Engineer: The target is a RelE/ParE family toxin from a Microbacterium type II toxin-antitoxin system.

Target sequence: MTKKWVRTRTTAETELQSAIAYYLDEGAADAALGLVDEFEAALDAIGSHPTIGSPRLEIELGIPGVRVFALRTYPYVIIYFDTPEFVDVRHVLHSSRDIPNRLAD

Starting minibinder: MSLEEILERLKRIIERAKEARKENPDIPGGFYYWVEMEDEDGNIKEVPANFTGSLKVQLYNFVLKELREEQQ

Predicted complex (target, then binder):
């Protein structure tokens, strides 16, 4: 199976680093490691199957190509676009955030 | 899981990634971060890592510092 190149935008990287910092400030290094591991596995899954994420936001907002992949253990979602050349990961957001409002910016 | 167990797990993950890179030095289209990794004696070296690898080295450095502070 052909694996697609997965690129993380600086905003997504900063957002994930902020989530990790939160767990470390709480003294939860185990949770921080688990988040990194699950994020890495998610990118691998998305690269192998770029259509695995939900097209819910594309339908709701009319933004072509946007997909949402929810982490299983952590309350975070990966917002990405499946482009012809690569997968473009734009955001890593806490599930409680107003995701449509963040994408309108 | 204790900080000591987390540190040992991170050591193994980082070492396995280093061994894999030696055997497969070309990573087509890969982006590298040069990250500082501190050993138990306080010596700092730079290691190449992809984004998630860089986060694991940062976690390793954090846990190492926490363990040192606990042992005072």
């Amino acid at each position: 199976m052909t694996k697609k190149w997965v690129r993380t935008r600086t905003t997504a990287e900063t957002e994930l680093q902020s989530a990790i910092a939160y767990y470390l400030d709480e003294g939860a290094a185990d949770a921080a490691l688990g988040l990194v591991d699950e994020f890495e596995a998610a990118l691998d899954a998305i690269g192998s199957h770029p259509t695995i994420g939900s097209p819910r936001l594309e339908i709701e907002l009319g933004i072509p190509g946007v997909r949402v992949f929810a982490l299983r253990t952590y309350p975070y979602v990966i917002i990405y676009f499946d482009t012809p050349e690569f997968v473009d990961v734009r955001h890593v957001l806490h599930s409680s955030r107003d995701i449509p409002n963040r994408l309108a910016d | 899981m204790s900080l000591e167990e987390i540190l040992e797990r991170l050591k193994r993950i980082i070492e396995r990634a280093k061994e894999a890179r030696k055997e497969n030095p070309d990573i087509p289209g890969g982006f590298y971060y040069w990250v500082e990794m501190e050993d138990e004696d306080g010596n700092i070296k730079e290691v190449p890592a992809n984004f998630t690898g860089s986060l694991k080295v940062q976690l390793y450095n954090f846990v190492l510092k926490e363990l040192r502070e606990e042992q005072q």

Analyst: Every structure here is modelled, and every verdict on binding is predicted from those models rather than measured.

Engineer: What happens with Pro28→Tyr, Tyr33→Arg and Leu59→His in the binder?

Analyst: This mutant is predicted to be strongly deleterious, with no reliable bound structure, so the starting design remains the incumbent. Leu59, on the binder's second helix, normally rests against target Leu24, Ala32 and Leu33, a hydrophobic patch that may reject polar histidine. Tyr33's hydrogen bond to target Glu13 is also at stake, so the blame cannot be assigned.

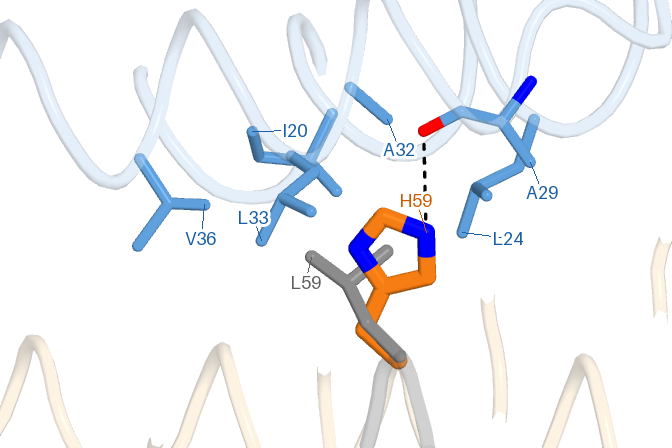
Leu59→His near target Leu24, Ala32 and Leu33, with the old side chain gray, the new one orange and target residues blue. These views use one predicted model apiece and draw its polar contacts as dashes; a bond that most other predictions lack is treated as absent in the text.

Engineer: What about Leu10→Ile, in the first helix?

Analyst: It is predicted to be deleterious. Both side chains touch target Leu33, so the contacts don't explain it. Isoleucine branches closer to the backbone and may suit this helical site less well.

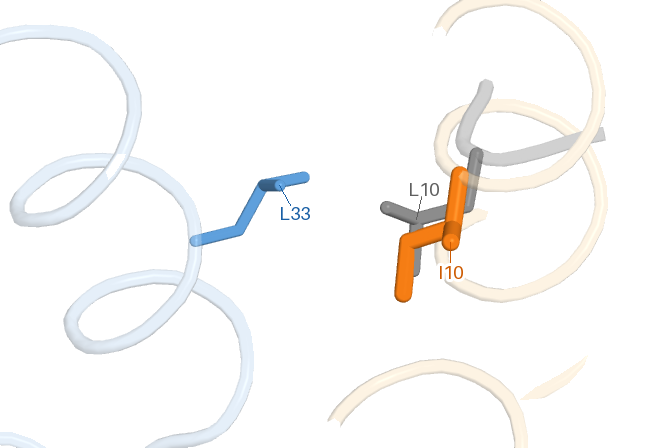
Leu10→Ile beside target Leu33.

Engineer: And Leu10→Gly with Val63→Thr?

Analyst: The prediction is strongly deleterious, and the binder cannot be placed with confidence. Glycine removes the side chain lying against target Leu33 and may loosen the helix. Binder Val63 only grazes target Ala29, making glycine the likelier cause.

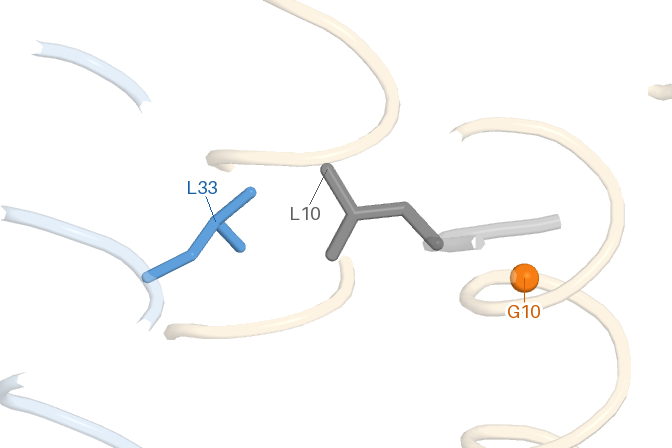
Leu10→Gly beside target Leu33.

Engineer: How do Arg9→Asn and Tyr33→Asn fare?

Analyst: Together they are predicted to be deleterious. Position 9 only brushes target Leu33 either way, but position 33, on the first strand, loses its hydrogen bond to target Glu13. Asparagine is probably too short to reach.

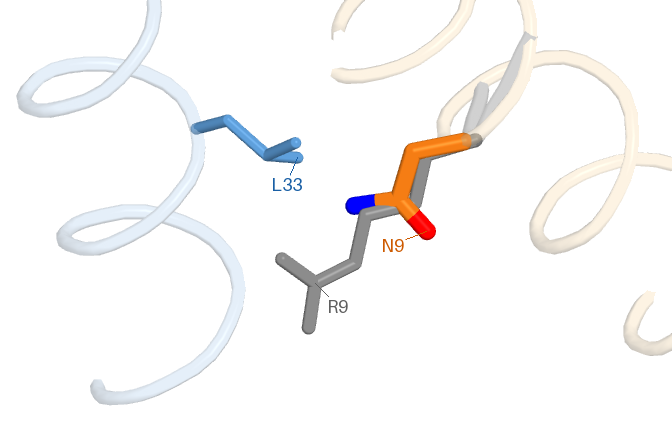
Arg9→Asn near target Leu33.

Engineer: What about Phe51→Gly with Phe62→Arg?

Analyst: That pair is predicted to be strongly deleterious, leaving no dependable model of the complex. In the incumbent, Phe51 lies against target Glu13, Leu16 and Phe39, and Phe62 against target Leu24. Removing both rings probably strips the second helix of hydrophobic anchors.

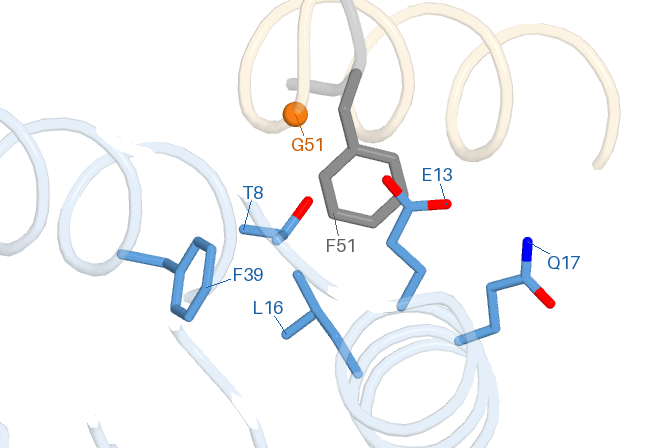
Phe51→Gly near target Glu13, Leu16 and Phe39.

Engineer: And Leu3→Glu, Ile6→Trp and Phe51→Asn?

Analyst: A strongly deleterious effect is predicted, again without a trustworthy bound arrangement. Phe51's ring gives way to a small polar group, while tryptophan may crowd Ile6's site at target Ala29 and Asp30. Binder Leu3 has little contact to lose, though the effects cannot be separated.

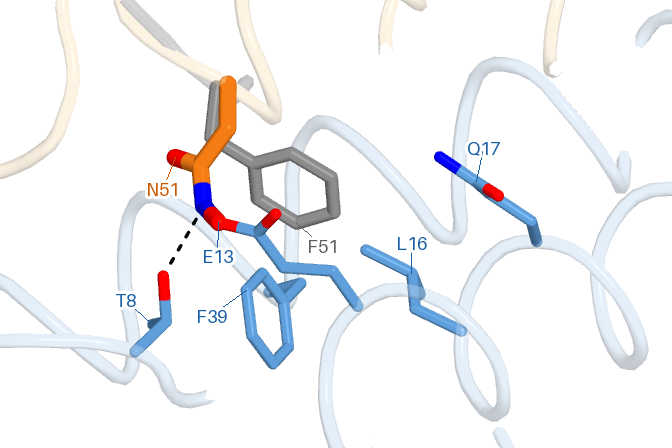
Phe51→Asn near target Glu13, Leu16 and Phe39.

Engineer: What do Lys56→Arg and Gln58→Met do?

Analyst: They are predicted to be beneficial, and this mutant becomes the incumbent. On the second helix, Arg56 keeps lysine's packing against target Val36 and salt bridge to Glu40, and adds a bridge to Asp37. Its broad charged tip plausibly suits the neighbouring acids. Met58 makes no lasting contact where glutamine skims target Gln17, so arginine is the likelier contributor, though it isn't isolated.

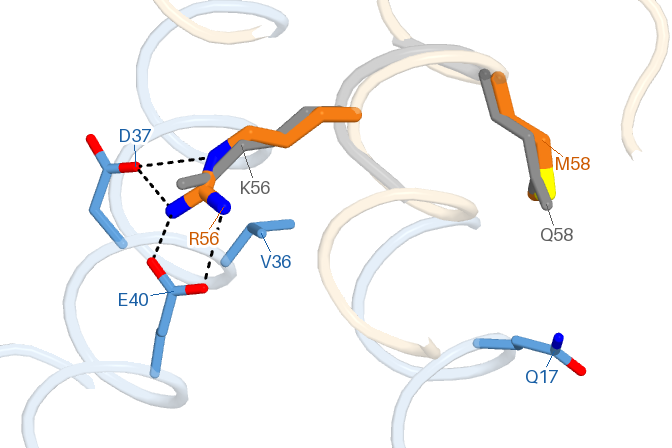
Lys56→Arg and Gln58→Met with target Gln17, Val36, Asp37 and Glu40.

Engineer: How about Ile6→Phe?

Analyst: This change is predicted to be deleterious. The ring keeps the contacts with target Ala29 and Asp30 and even reaches Leu33, so lost contact is no explanation. Its bulk may sit awkwardly between the first helix and the target.

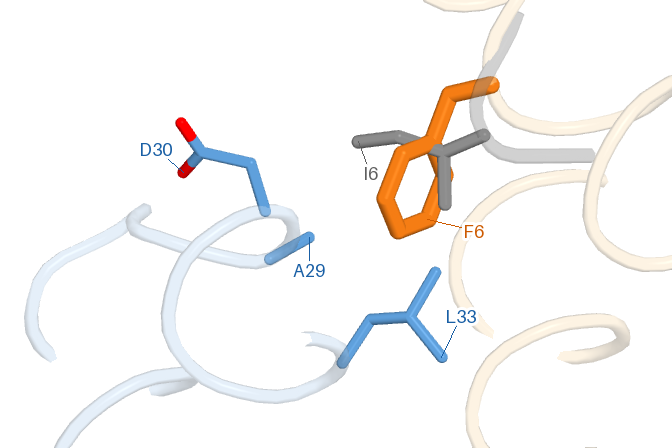
Ile6→Phe near target Ala29, Asp30 and Leu33.

Engineer: And Leu59→Ile?

Analyst: The prediction is beneficial, so Ile59 joins the incumbent. It retains target Leu24, Ala32 and Leu33 and adds Ile20, while binder Leu55 recovers contact with target Gln17. The different branching seems to fill this hydrophobic patch better.

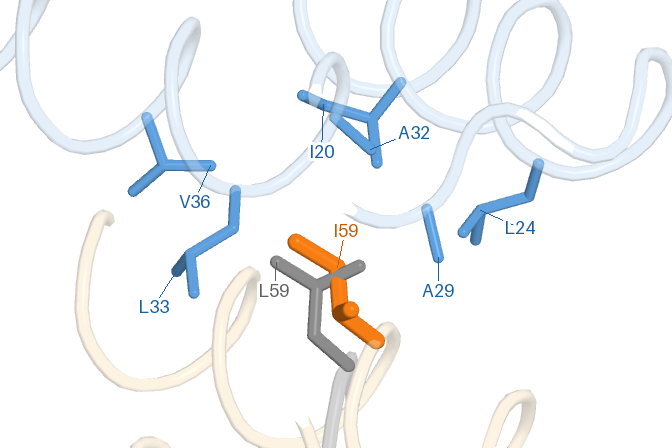
Leu59→Ile among target Ile20, Leu24, Ala32 and Leu33.

Engineer: What does Phe51→Val do?

Analyst: It is predicted to be deleterious. Phenylalanine spans target Glu13, Leu16, Gln17 and Phe39, whereas valine reaches only Glu13. Binder Met58 picks up target Ala21, apparently too little to compensate. Position 51 seems to need size as well as hydrophobicity.

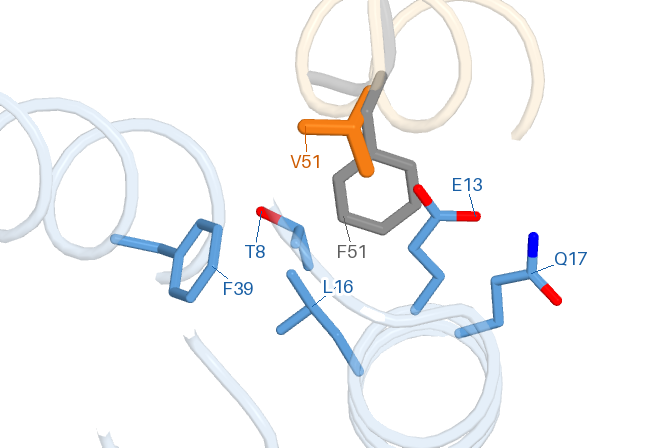
Phe51→Val near target Glu13, Leu16, Gln17 and Phe39.

Engineer: What about Ile6→Arg, Phe62→Tyr and Glu69→Lys?

Analyst: The combination is predicted to be deleterious. Arg6 trades packing against target Ala29 and Asp30 for a salt bridge to Asp30, and the incumbent's bridge from Arg9 to target Asp37 disappears. Tyr62 stays against target Leu24 and adds a hydrogen bond to its backbone, while position 69 has no stable contact either way. The losses along the first helix may outweigh the new bonds.

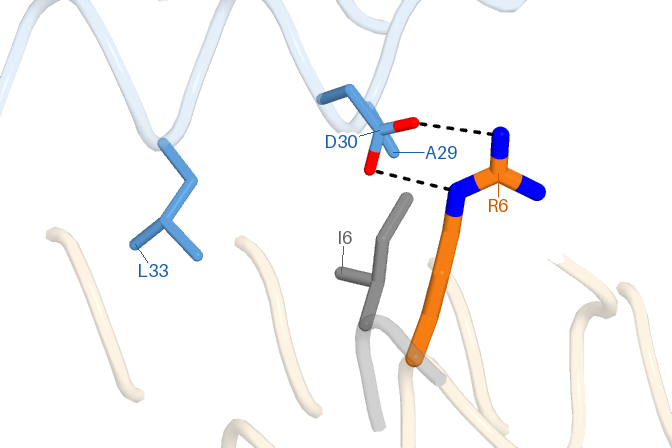
Ile6→Arg near target Ala29, Asp30 and Leu33.

Engineer: And Ile6→Lys, Phe51→Tyr and Met58→Ile?

Analyst: This mutant is predicted to be strongly deleterious. Lys6 forms a salt bridge with target Asp30 but leaves Ala29. Tyr51 keeps target Glu13 and Leu16 but loses Gln17 and Phe39, perhaps because its hydroxyl fits poorly there. Ile58 lacks methionine's contact with target Ile20. Any of these losses could contribute.

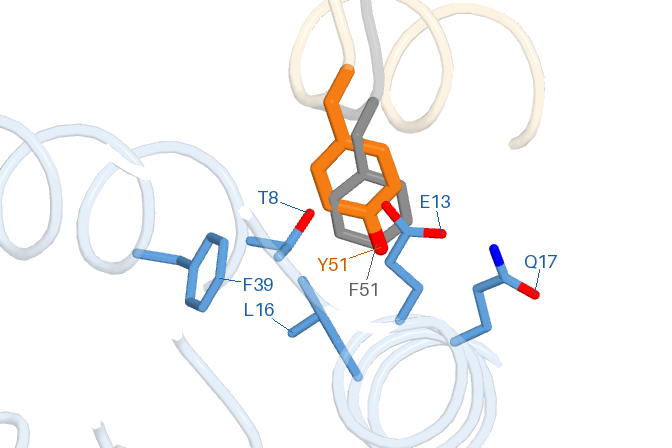
Phe51→Tyr near target Glu13, Leu16, Gln17 and Phe39.

Engineer: How do Pro28→Asp, Pro48→Leu and Thr52→Ile fare?

Analyst: They are predicted to be beneficial, and all three enter the incumbent. On the second helix, Ile52 still meets target Phe39 and Glu40, but gives up threonine's Val36 contact and hydrogen bond to Glu40. Binder Asp28, in a loop, now grazes target Trp5, while position 48, on the second strand, still has no lasting contact.

Elsewhere, binder Phe31 gains target Arg7, Met58 gains target Ala21, and Ile59 loses target Leu33. A more hydrophobic neighbour may suit target Phe39, or removing prolines may let the binder settle differently, but no single change can be credited.

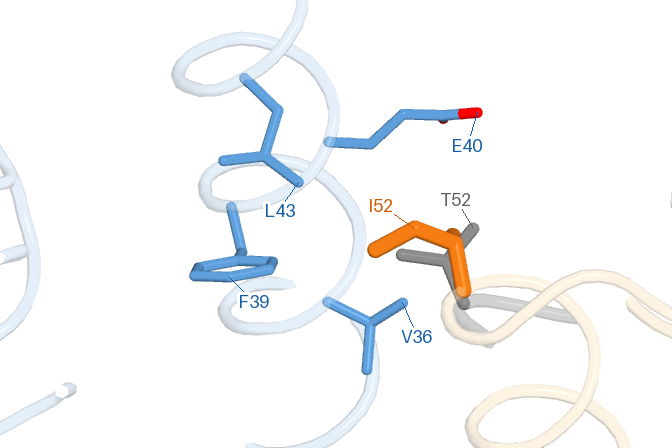
Thr52→Ile near target Val36, Phe39 and Glu40.

Engineer: What about Ile13→Thr with Phe62→Tyr?

Analyst: The pair is predicted to be neutral, so the incumbent stands. Neither side chain at binder position 13 steadily engages the target. Tyr62 keeps the packing against target Leu24 and hydrogen-bonds to its backbone, without evident gain.

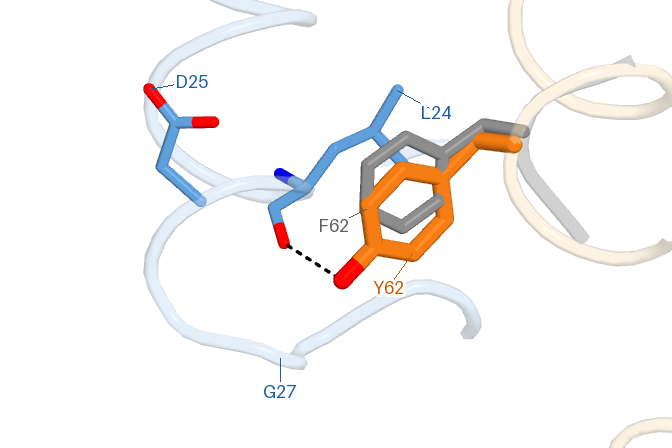
Phe62→Tyr near target Leu24, Asp25 and Gly27.

Engineer: And Phe31→His, Tyr33→Phe and Leu55→Phe?

Analyst: A deleterious effect is predicted. His31 loses target Arg7, and Phe33 lacks the hydroxyl that bonds to target Glu13. Phe55 keeps target Leu16 and Gln17 but exchanges Val36 for Ile20. Binder Met1 also loses its backbone hydrogen bond to target Asp30, and Phe51 its contact with target Gln17, suggesting a wider shift in fit.

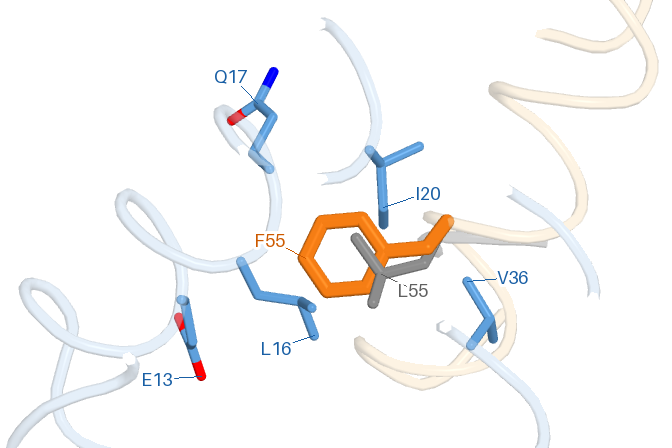
Leu55→Phe among target Leu16, Gln17, Ile20 and Val36.

Engineer: What does Phe62→Tyr do alone?

Analyst: It is predicted to be neutral, and the incumbent keeps Phe62. Tyrosine preserves the packing against target Leu24, bonds to that residue's backbone and also touches target Ala29. The hydrogen bond may only repay the cost of taking the hydroxyl out of water.

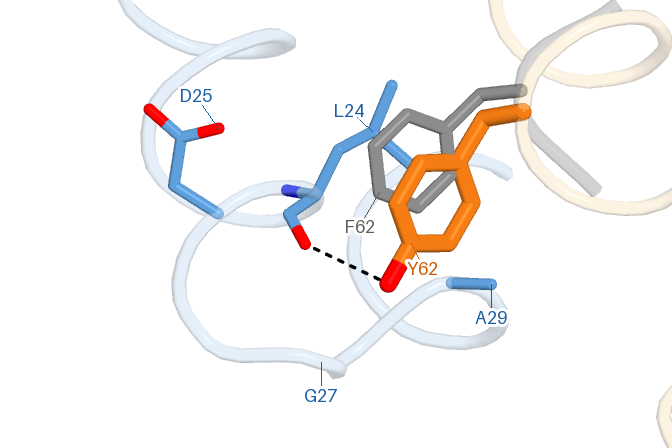
Phe62→Tyr near target Leu24, Asp25, Gly27 and Ala29.

Engineer: Which design comes out best overall?

Analyst: The one carrying Pro28→Asp, Pro48→Leu, Thr52→Ile, Lys56→Arg, Gln58→Met and Leu59→Ile. Together these changes are predicted to be strongly beneficial relative to the start, and the interface is modelled with confidence.

Final sequence: MSLEEILERLKRIIERAKEARKENPDIDGGFYYWVEMEDEDGNIKEVLANFIGSLRVMIYNFVLKELREEQQ

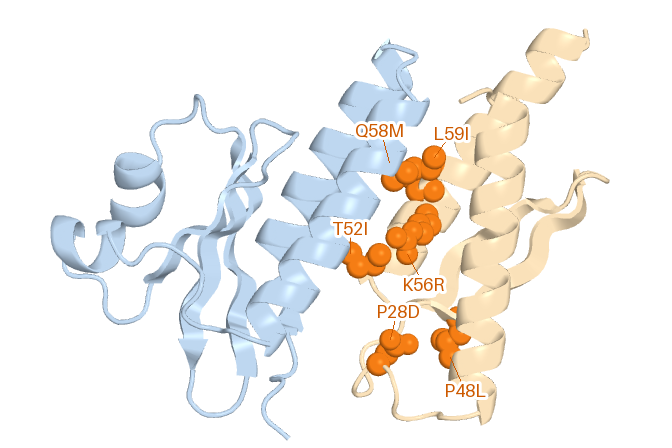
The final complex, with the target pale blue, the binder pale orange and side chains that differ from the start as orange spheres.

Engineer: So what does this target want from a binder?

Analyst: The predictions favor a largely hydrophobic face on the second helix. That means phenylalanine at 51 against target Leu16 and Phe39, leucine at 55 against target Leu16 and Val36, isoleucine at 59 against target Ile20, Leu24 and Ala32, and either phenylalanine or tyrosine at 62 against target Leu24. Binder Ile52 and Met58 extend that face, and Arg56 pairs with target Asp37 and Glu40, though each is favored only alongside other changes.

On the first helix, they favor Ile6 against target Ala29 and Asp30, and Leu10 against target Leu33, with Arg9 bridging to target Asp37. Binder Phe31 against target Arg7 and Tyr33's hydrogen bond to target Glu13 also look worth keeping.

They disfavor valine at 51, phenylalanine at 6 and isoleucine at 10. Less certainly, since the evidence comes from combined changes, they also disfavor glycine at 10 or 51, polar groups at 51 or 59, and positive charge at 6. An added contact or hydrogen bond does not by itself ensure better predicted binding.